Substitutions in a nanobody modelled against a DUF5678 protein

The target was a DUF5678 domain-containing protein from Thermoplasmatales archaeon I-plasma, possibly a single domain of it: MTMQIPLEVLEDFTEYAKNAEYANSIYQELKGHVGYFVAIAEGRILGYSSDKEELTEKFGNIKGVYIDLITPENLIWIL

The starting binder was this nanobody: QVQLQESGGGVVGPGGSLRLACAFSGRRFGSFFIAWFRQTPGEERDFVAAIAPNGHLTSYGDFVEGRFTITRDNAKNTVNLQMNFLKPEDTADYYCAAFYLDPDGELVFYWGQGTQVTVSS

The predicted pose of the binder on its target:
Amino acid sequence: MTMQIPLEVLEDFTEYAKNAEYANSIYQELKGHVGYFVAIAEGRILGYSSDKEELTEKFGNIKGVYIDLITPENLIWIL
Amino acid sequence: QVQLQESGGGVVGPGGSLRLACAFSGRRFGSFFIAWFRQTPGEERDFVAAIAPNGHLTSYGDFVEGRFTITRDNAKNTVNLQMNFLKPEDTADYYCAAFYLDPDGELVFYWGQGTQVTVSS
């Protein structure tokens, strides 16, 4: 039931899902940065870092920002 | 196929701490958002916290006010809720839920059975 999750939270999670899907669509670019974290929002790569906290500090306030570790077997898991 | 089991509830005094756990069994744990809700008798379930599939996006209900922390361990198929500075108004049944957005944008939920948290002097 959509009424059980606050609308603001649902919107944030929906945006996260779009950014995660975008990350999957650009696998060719991301696979060159295995071992790094990536930040993605608004359909674009915001940056890479070996330090997750650096990306969180810089981009963590952006609605639905997708931050994840780039691995060979598993870049993104779409809902 | 998907099953959720909560644990870690109990009775504590005001200001105390509890750590709830949600054990997931089934396929594709890493594809689910996980949330905690709470419910008192006669009320609808209140949103407590949620965490995205990869663990890097979290949200909390307003009443949490920085006192609770949700985390997940995708290797162990578990989610935890660390609850600090507990107040009597936190007394409730706590439920974990796993959910995803289907292609039509509708939420599909799987619910656990709940664990009771009681905060009393």

The site centred on a target helix bearing Val9, Leu10, Asp12, Phe13 and Tyr16. The binder's Phe33 in CDR1 and much of its CDR2 gathered around the two aromatic rings, with CDR2 also reaching the target's Lys52 and Ile67. CDR3 and framework residue Phe47 covered the start of the helix and the loop before it, at the target's Ile5 and Pro6.

The structures were all computed, so every effect on binding is a prediction rather than a measurement. Numbering is sequential along each chain, with no antibody scheme. Substitutions were always in the binder, and each candidate was built on and compared with the best design so far, the baseline.

The first candidate was F33H+A50E+P53G+L57Y. Binder Phe33, Ala50, Pro53 and Leu57 each lay against target Phe13, Tyr16 or both, and Leu57 also met Asp12. The combination was predicted to be deleterious. No reliable pose emerged, so contacts could not explain the result, though adding polarity and charge to a hydrophobic patch may have been costly.

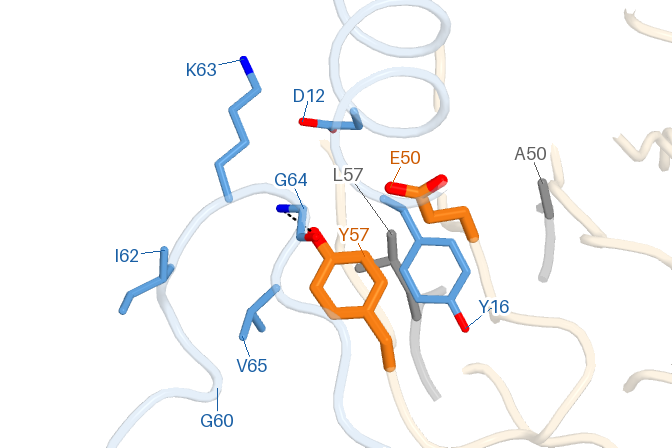
L57Y and A50E are shown with target Asp12, Tyr16 and Val65, with old side chains in gray, new ones in orange and target residues in blue. Throughout, dashed lines are the polar contacts of just the one model drawn; the text goes by what most predictions agree on, which may be fewer bonds.

In S31R+F109P, binder Ser31 had only grazed target Trp77 and Leu79, while Phe109 in CDR3 had rested on Ile5. The modelled interface improved, and the pair entered the baseline. Arg31 remained peripheral, but Pro109 met the target's Met3, as did binder Phe99, and framework Arg45 reached Met1. Binder Leu101 took over from Leu107 against Leu10, while Phe99 left Phe13. A better fit to the target's N-terminal tail was a plausible cause, although neither substitution was tested alone.

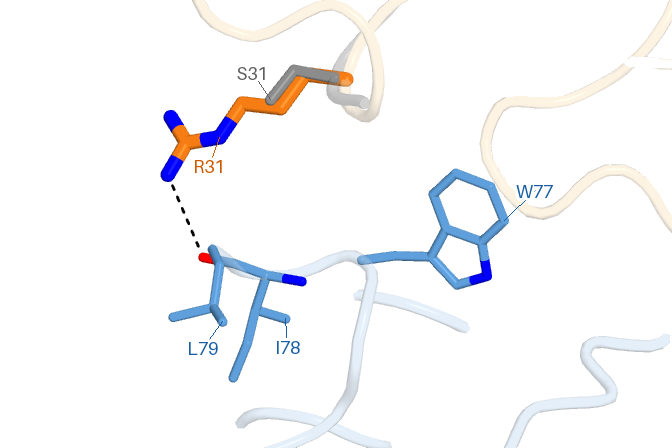
S31R is shown with target Trp77, Ile78 and Leu79.

L57S+P103L replaced a CDR2 leucine that covered target Asp12, Phe13 and Tyr16, and a CDR3 proline with no consistent partner. Predicted binding was reduced. Leu103 reached the target's Ala17, Lys18 and Glu21, but Ser57 merely brushed Tyr16 and Val65, and binder Leu101 lost Leu10. In this setting, the new contacts at the edge apparently did not repay the packing lost at the centre.

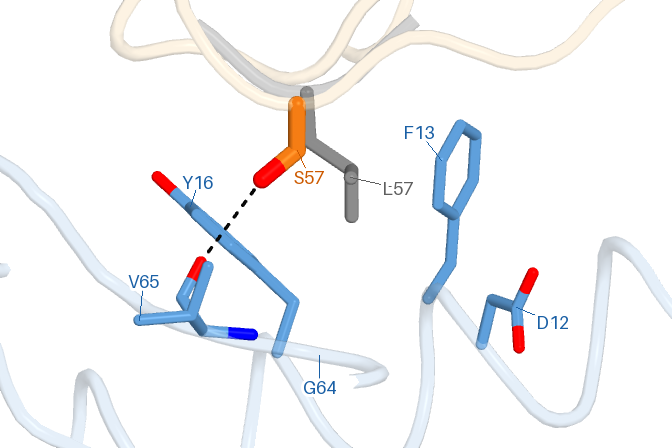
L57S is shown with target Asp12, Phe13 and Tyr16.

Next came I51A+P53L in CDR2, where Ile51 had scarcely touched target Phe13 and Pro53 had sat against Tyr16. The pair was predicted to destabilize the complex. Leu53 found no stable partner, and binder Phe33 also lost Tyr16, although Arg31 gained a salt bridge to the target's Glu21. Either substitution could have disturbed the loop shape that cradled the tyrosine.

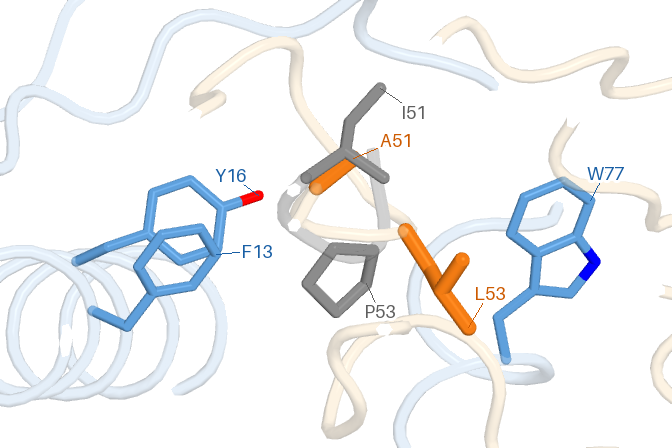
P53L and I51A are shown with target Phe13, Tyr16 and Trp77.

R28Y+S59L changed binder Arg28, in faint contact with target Leu79, and Ser59, which lay against Val9 and Phe13. The modelled interface deteriorated sharply. With no trustworthy pose the cause remained uncertain, but leucine may have been too large for the serine's place against the helix.

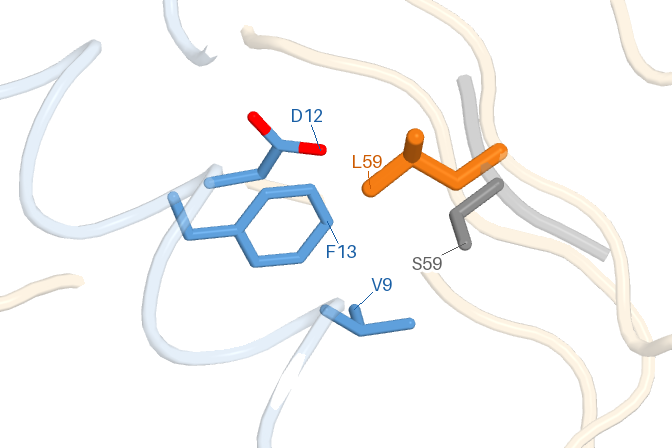
S59L is shown with target Val9, Asp12 and Phe13.

Before T58E+L101H, binder Thr58 had skimmed target Phe13, and Leu101 had contacted Leu10 and Phe13. This candidate was predicted to be neutral, and the baseline stood. Glu58 made no lasting contact, while His101 hydrogen-bonded to the target's Thr14 and leaned on Ala17. A polar contact seemed to have replaced hydrophobic ones of similar worth.

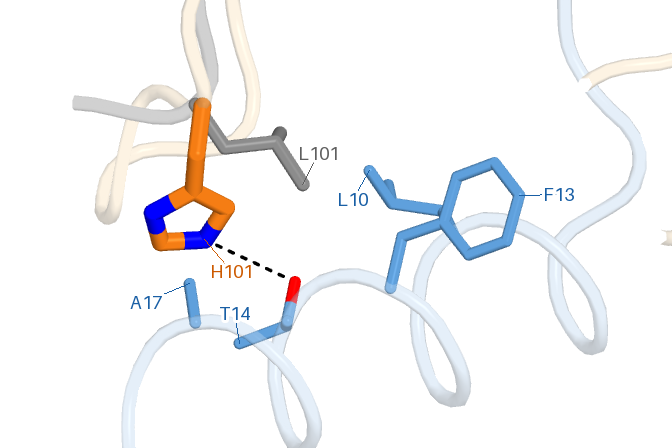
L101H is shown with target Leu10, Phe13, Thr14 and Ala17.

F33Y+I51F+G55A+L101V involved binder Phe33, on target Phe13 and Tyr16, and Leu101, on Leu10 and Phe13. Ile51 had touched Phe13 only lightly, and Gly55 had no regular partner. Predicted binding fell. Tyr33 kept both rings and added a hydrogen bond to the Phe13 backbone, Val101 met Ala17 instead of the leucine's partners, and Phe51 and Ala55 held no steady contact. The pose shifted and binder Ala52 and Asn54 lost their packing on Tyr16, which may have outweighed the new bond.

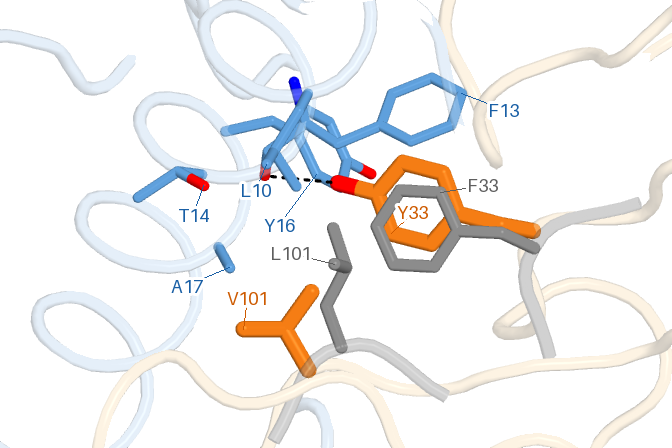
F33Y and L101V are shown with target Leu10, Phe13, Tyr16 and Ala17.

The single substitution L107P altered a CDR3 leucine that by then lay on target Met3. It was predicted to be beneficial and was carried forward. Pro107 nestled against Met3, Ile5 and Leu10, and binder Phe99 regained Phe13, although Leu101 gave up Leu10 and Phe13. Proline offers a compact nonpolar ring and restricts the backbone, which probably suited the hydrophobic junction of the target's tail and helix.

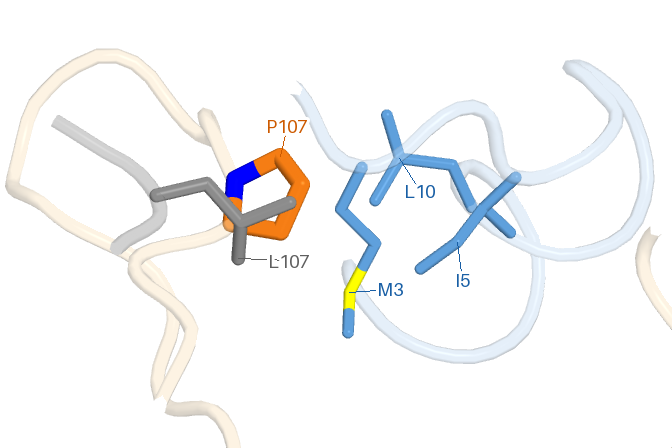
L107P is shown with target Met3, Ile5 and Leu10.

R31N revisited binder Arg31, then in glancing contact with target Trp77. Predicted binding was essentially unchanged, so arginine stayed. Asn31 had no persistent contact, suggesting that this position contributed little at that stage and that the earlier paired gain may have owed more to F109P.

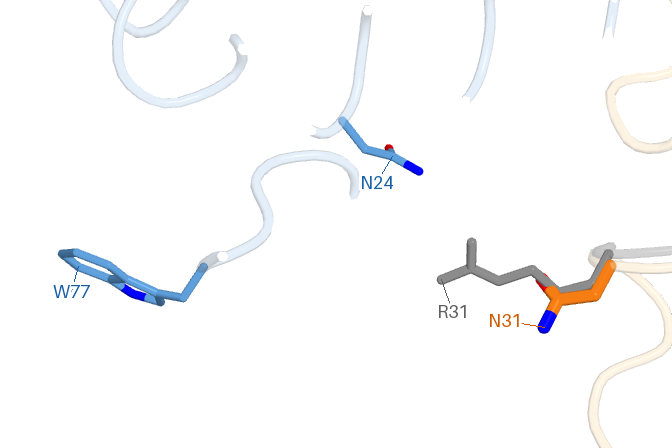
R31N is shown with target Asn24 and Trp77.

I51Y changed only binder Ile51, at the fringe of target Phe13. It was predicted to be strongly deleterious. Tyr51 did not engage the target, and the pose moved: binder Phe33 traded Tyr16 for Val9, while Phe37 and Phe47 lost Gln4 and Val9, respectively. In nanobodies this position usually points inward at the base of CDR2, so a bulky ring may have distorted the loop's support.

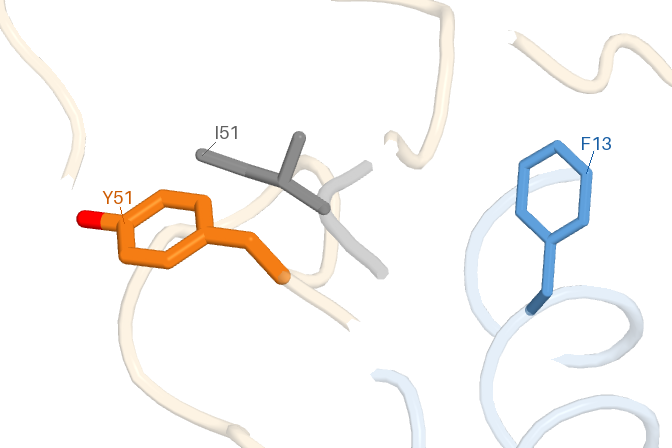
I51Y is shown with target Phe13.

For H56E+L101S, the original partners were target Lys52 for binder His56 and Thr14 for Leu101. The modelled interface deteriorated. Glu56 formed a salt bridge with Lys52, but Ser101 barely reached the helix and binder Pro107 lost Ile5. Exposed salt bridges often yield little because water competes for both charges, and this one may not have offset the looser CDR3 packing.

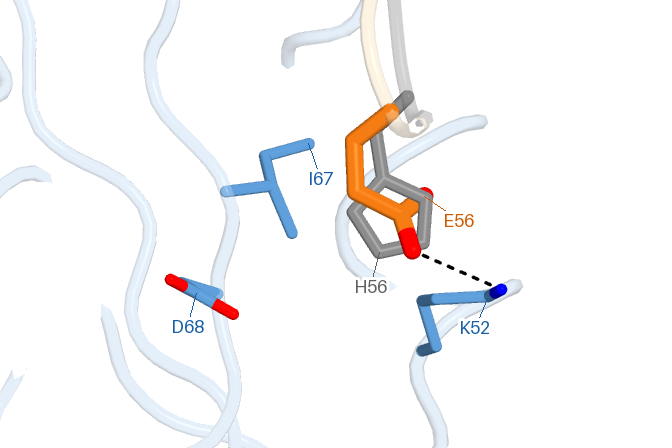
H56E is shown with target Lys52, Ile67 and Asp68.

In N54V+L57Y, binder Asn54 had hydrogen-bonded to target Tyr16 and the Ile67 backbone and had touched Asp68, while Leu57 had covered Asp12, Phe13 and Tyr16. These substitutions were predicted to destabilize the complex. Val54 lost the hydrogen bonds, Tyr57 left Tyr16 and bonded to the target's Gly64 backbone, and binder His56 lost Lys52. A branched valine may have fitted this turn poorly, though the tyrosine could have shared the cost.

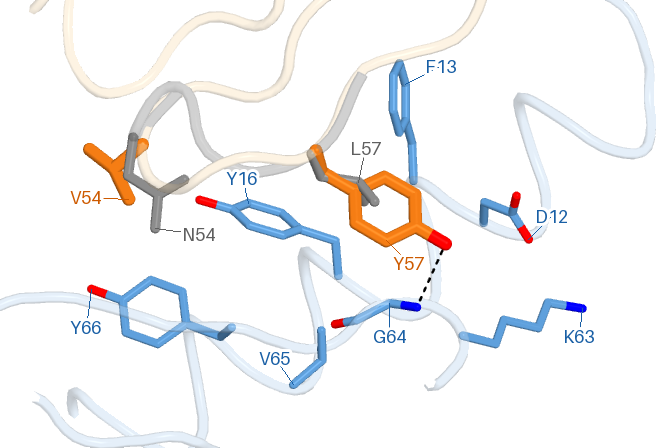
L57Y and N54V are shown with target Asp12, Phe13, Tyr16 and Gly64.

I51L exchanged binder Ile51, still marginal to target Phe13, for its isomer. Predicted binding was reduced. Leu51 grazed Phe13 just as before, but the backbone of binder Asn54 lost its hydrogen bond to Tyr16. This suggested that isoleucine's exact shape helped position CDR2.

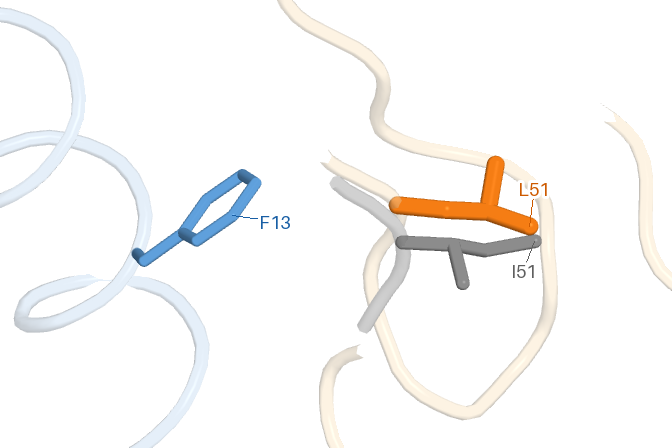
I51L is shown with target Phe13.

N54G+L101I removed the binder asparagine that bonded to target Tyr16 and Ile67, and changed the leucine resting on Thr14. The pair was predicted to stabilize the complex and became part of the baseline. Gly54 used its backbone to hydrogen-bond to Tyr16 and Lys52, and binder His56 moved from Lys52 to Tyr16 and Val65, bonding to the Val65 backbone. Ile101 spanned the target's Leu10, Phe13 and Thr14. Glycine may have allowed a turn that valine could not, while isoleucine restored helix packing, but their shares could not be separated.

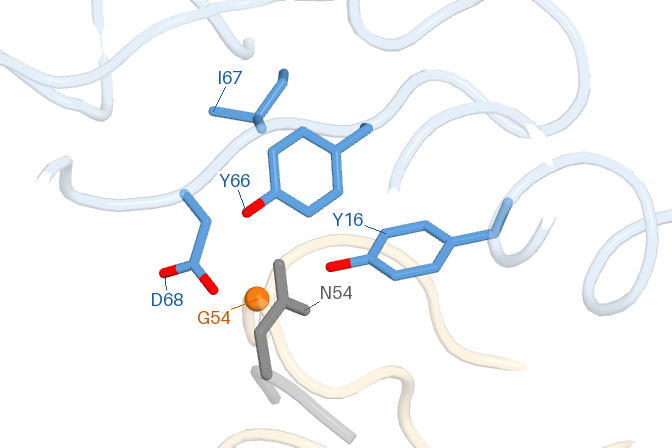
N54G is shown with target Tyr16, Tyr66, Ile67 and Asp68.

F32Y+A52N+H56Y+L57S followed. Binder Phe32 had no steady partner, Ala52 lay on target Tyr16, His56 contacted Tyr16, Val65 and Ile67, and Leu57 covered Asp12, Phe13 and Tyr16. Predicted binding was improved, and the whole set was retained. Tyr56 rested on the target's Thr56 and Ile67 and hydrogen-bonded to the backbones of Val65 and Ile67. Ser57 bonded to Asp12, Asn52 met Phe13, and Tyr32 stayed unengaged. Binder Arg31 gained a bond to the Glu73 backbone, while Gly54 lost its bond to Tyr16 and Ile101 left Leu10. L57S had earlier appeared in a deleterious pair, so its value may have depended on the remodelled loop around it.

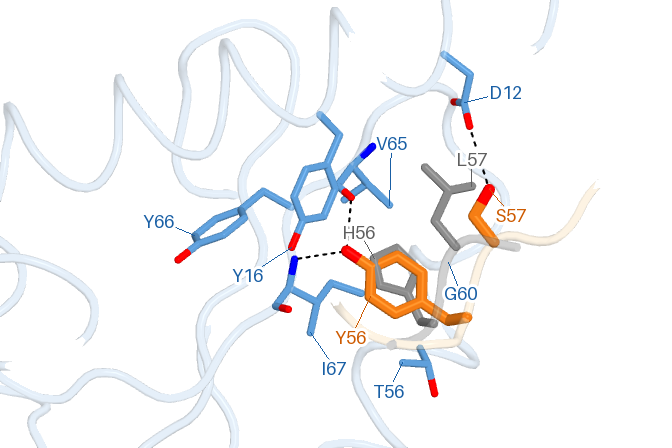
H56Y and L57S are shown with target Asp12, Tyr16, Thr56, Val65 and Ile67.

G105N added a side chain to a CDR3 glycine that just reached target Leu10 and Thr14. It was predicted to be deleterious. Asn105 made no stable contact, binder Pro107 lost Ile5, Asn52 lost Phe13, and Asp102 came near the like charge of target Glu21. Glycine's backbone freedom probably mattered to the shape of the loop.

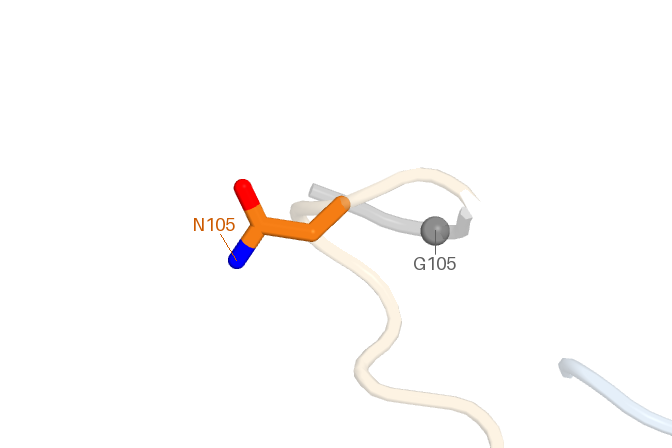
G105N is shown with the old binder laid onto the new pose and no target residue near enough to draw.

P103L+V108Y changed two CDR3 residues that lacked consistent target contacts. The modelled interface was about the same, and neither was adopted. Leu103 reached target Lys18 and Glu21, Tyr108 found no partner, and binder Ile101 gained Phe13 and Thr14. Those gains were apparently balanced by binder Asn52 losing Phe13 and Pro107 losing Ile5.

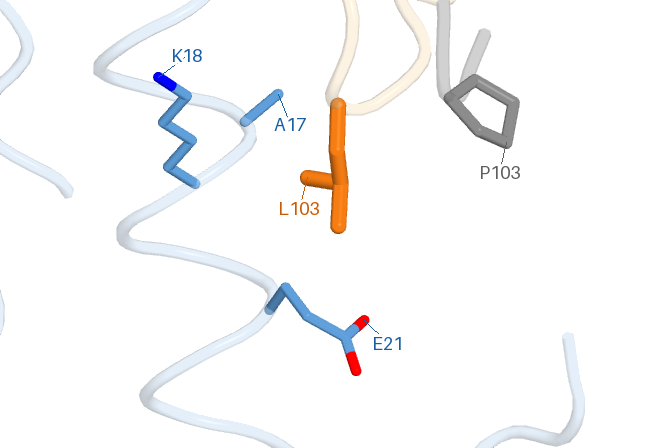
P103L is shown with target Ala17, Lys18 and Glu21.

The best design overall carried S31R+F32Y+A52N+N54G+H56Y+L57S+L101I+L107P+F109P. Its interface was modelled with confidence, and its predicted binding was greatly improved over the start.

Its sequence was: QVQLQESGGGVVGPGGSLRLACAFSGRRFGRYFIAWFRQTPGEERDFVAAINPGGYSTSYGDFVEGRFTITRDNAKNTVNLQMNFLKPEDTADYYCAAFYIDPDGEPVPYWGQGTQVTVSS

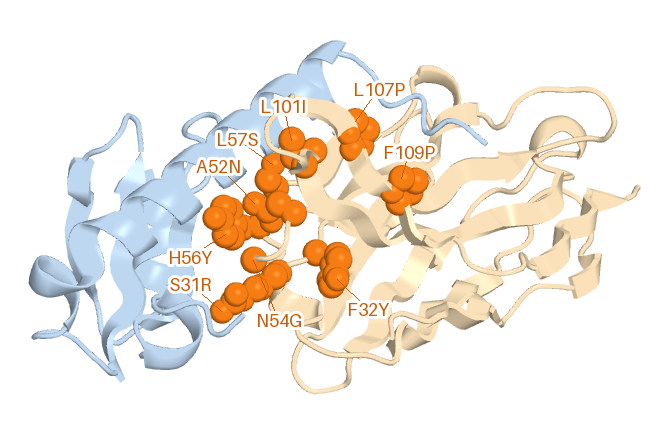
The final complex is shown with the target in pale blue, the binder in pale orange and the side chains that differ from the start as orange spheres.

Against this target, the predictions favored nonpolar cover for the helix and the N-terminal tail. Binder Phe33, Ala50, Pro53 and Phe99 surrounded target Phe13 and Tyr16, with a small Ser59 beside Val9. Compact prolines at binder positions 107 and 109, supported by Phe99 and framework Phe37 and Trp111, covered the patch formed by target Met3, Ile5 and Leu10. At the rim, the favored combination was a flexible Gly54, an aromatic Tyr56 able to bond to the target's backbone at Val65 and Ile67, and a small polar Ser57 facing Asp12, all of which arrived with other substitutions.

The predictions also favored keeping binder Ile51 and Gly105, which hardly touched the target but probably shaped their loops. They disfavored candidates with tyrosine at binder position 57, leucine at 53 or 59, or a shorter side chain at 101, although these were tested only in combinations. New salt bridges and peripheral contacts brought no predicted gain when packing on the target's Tyr16 or Ile5 was lost in exchange.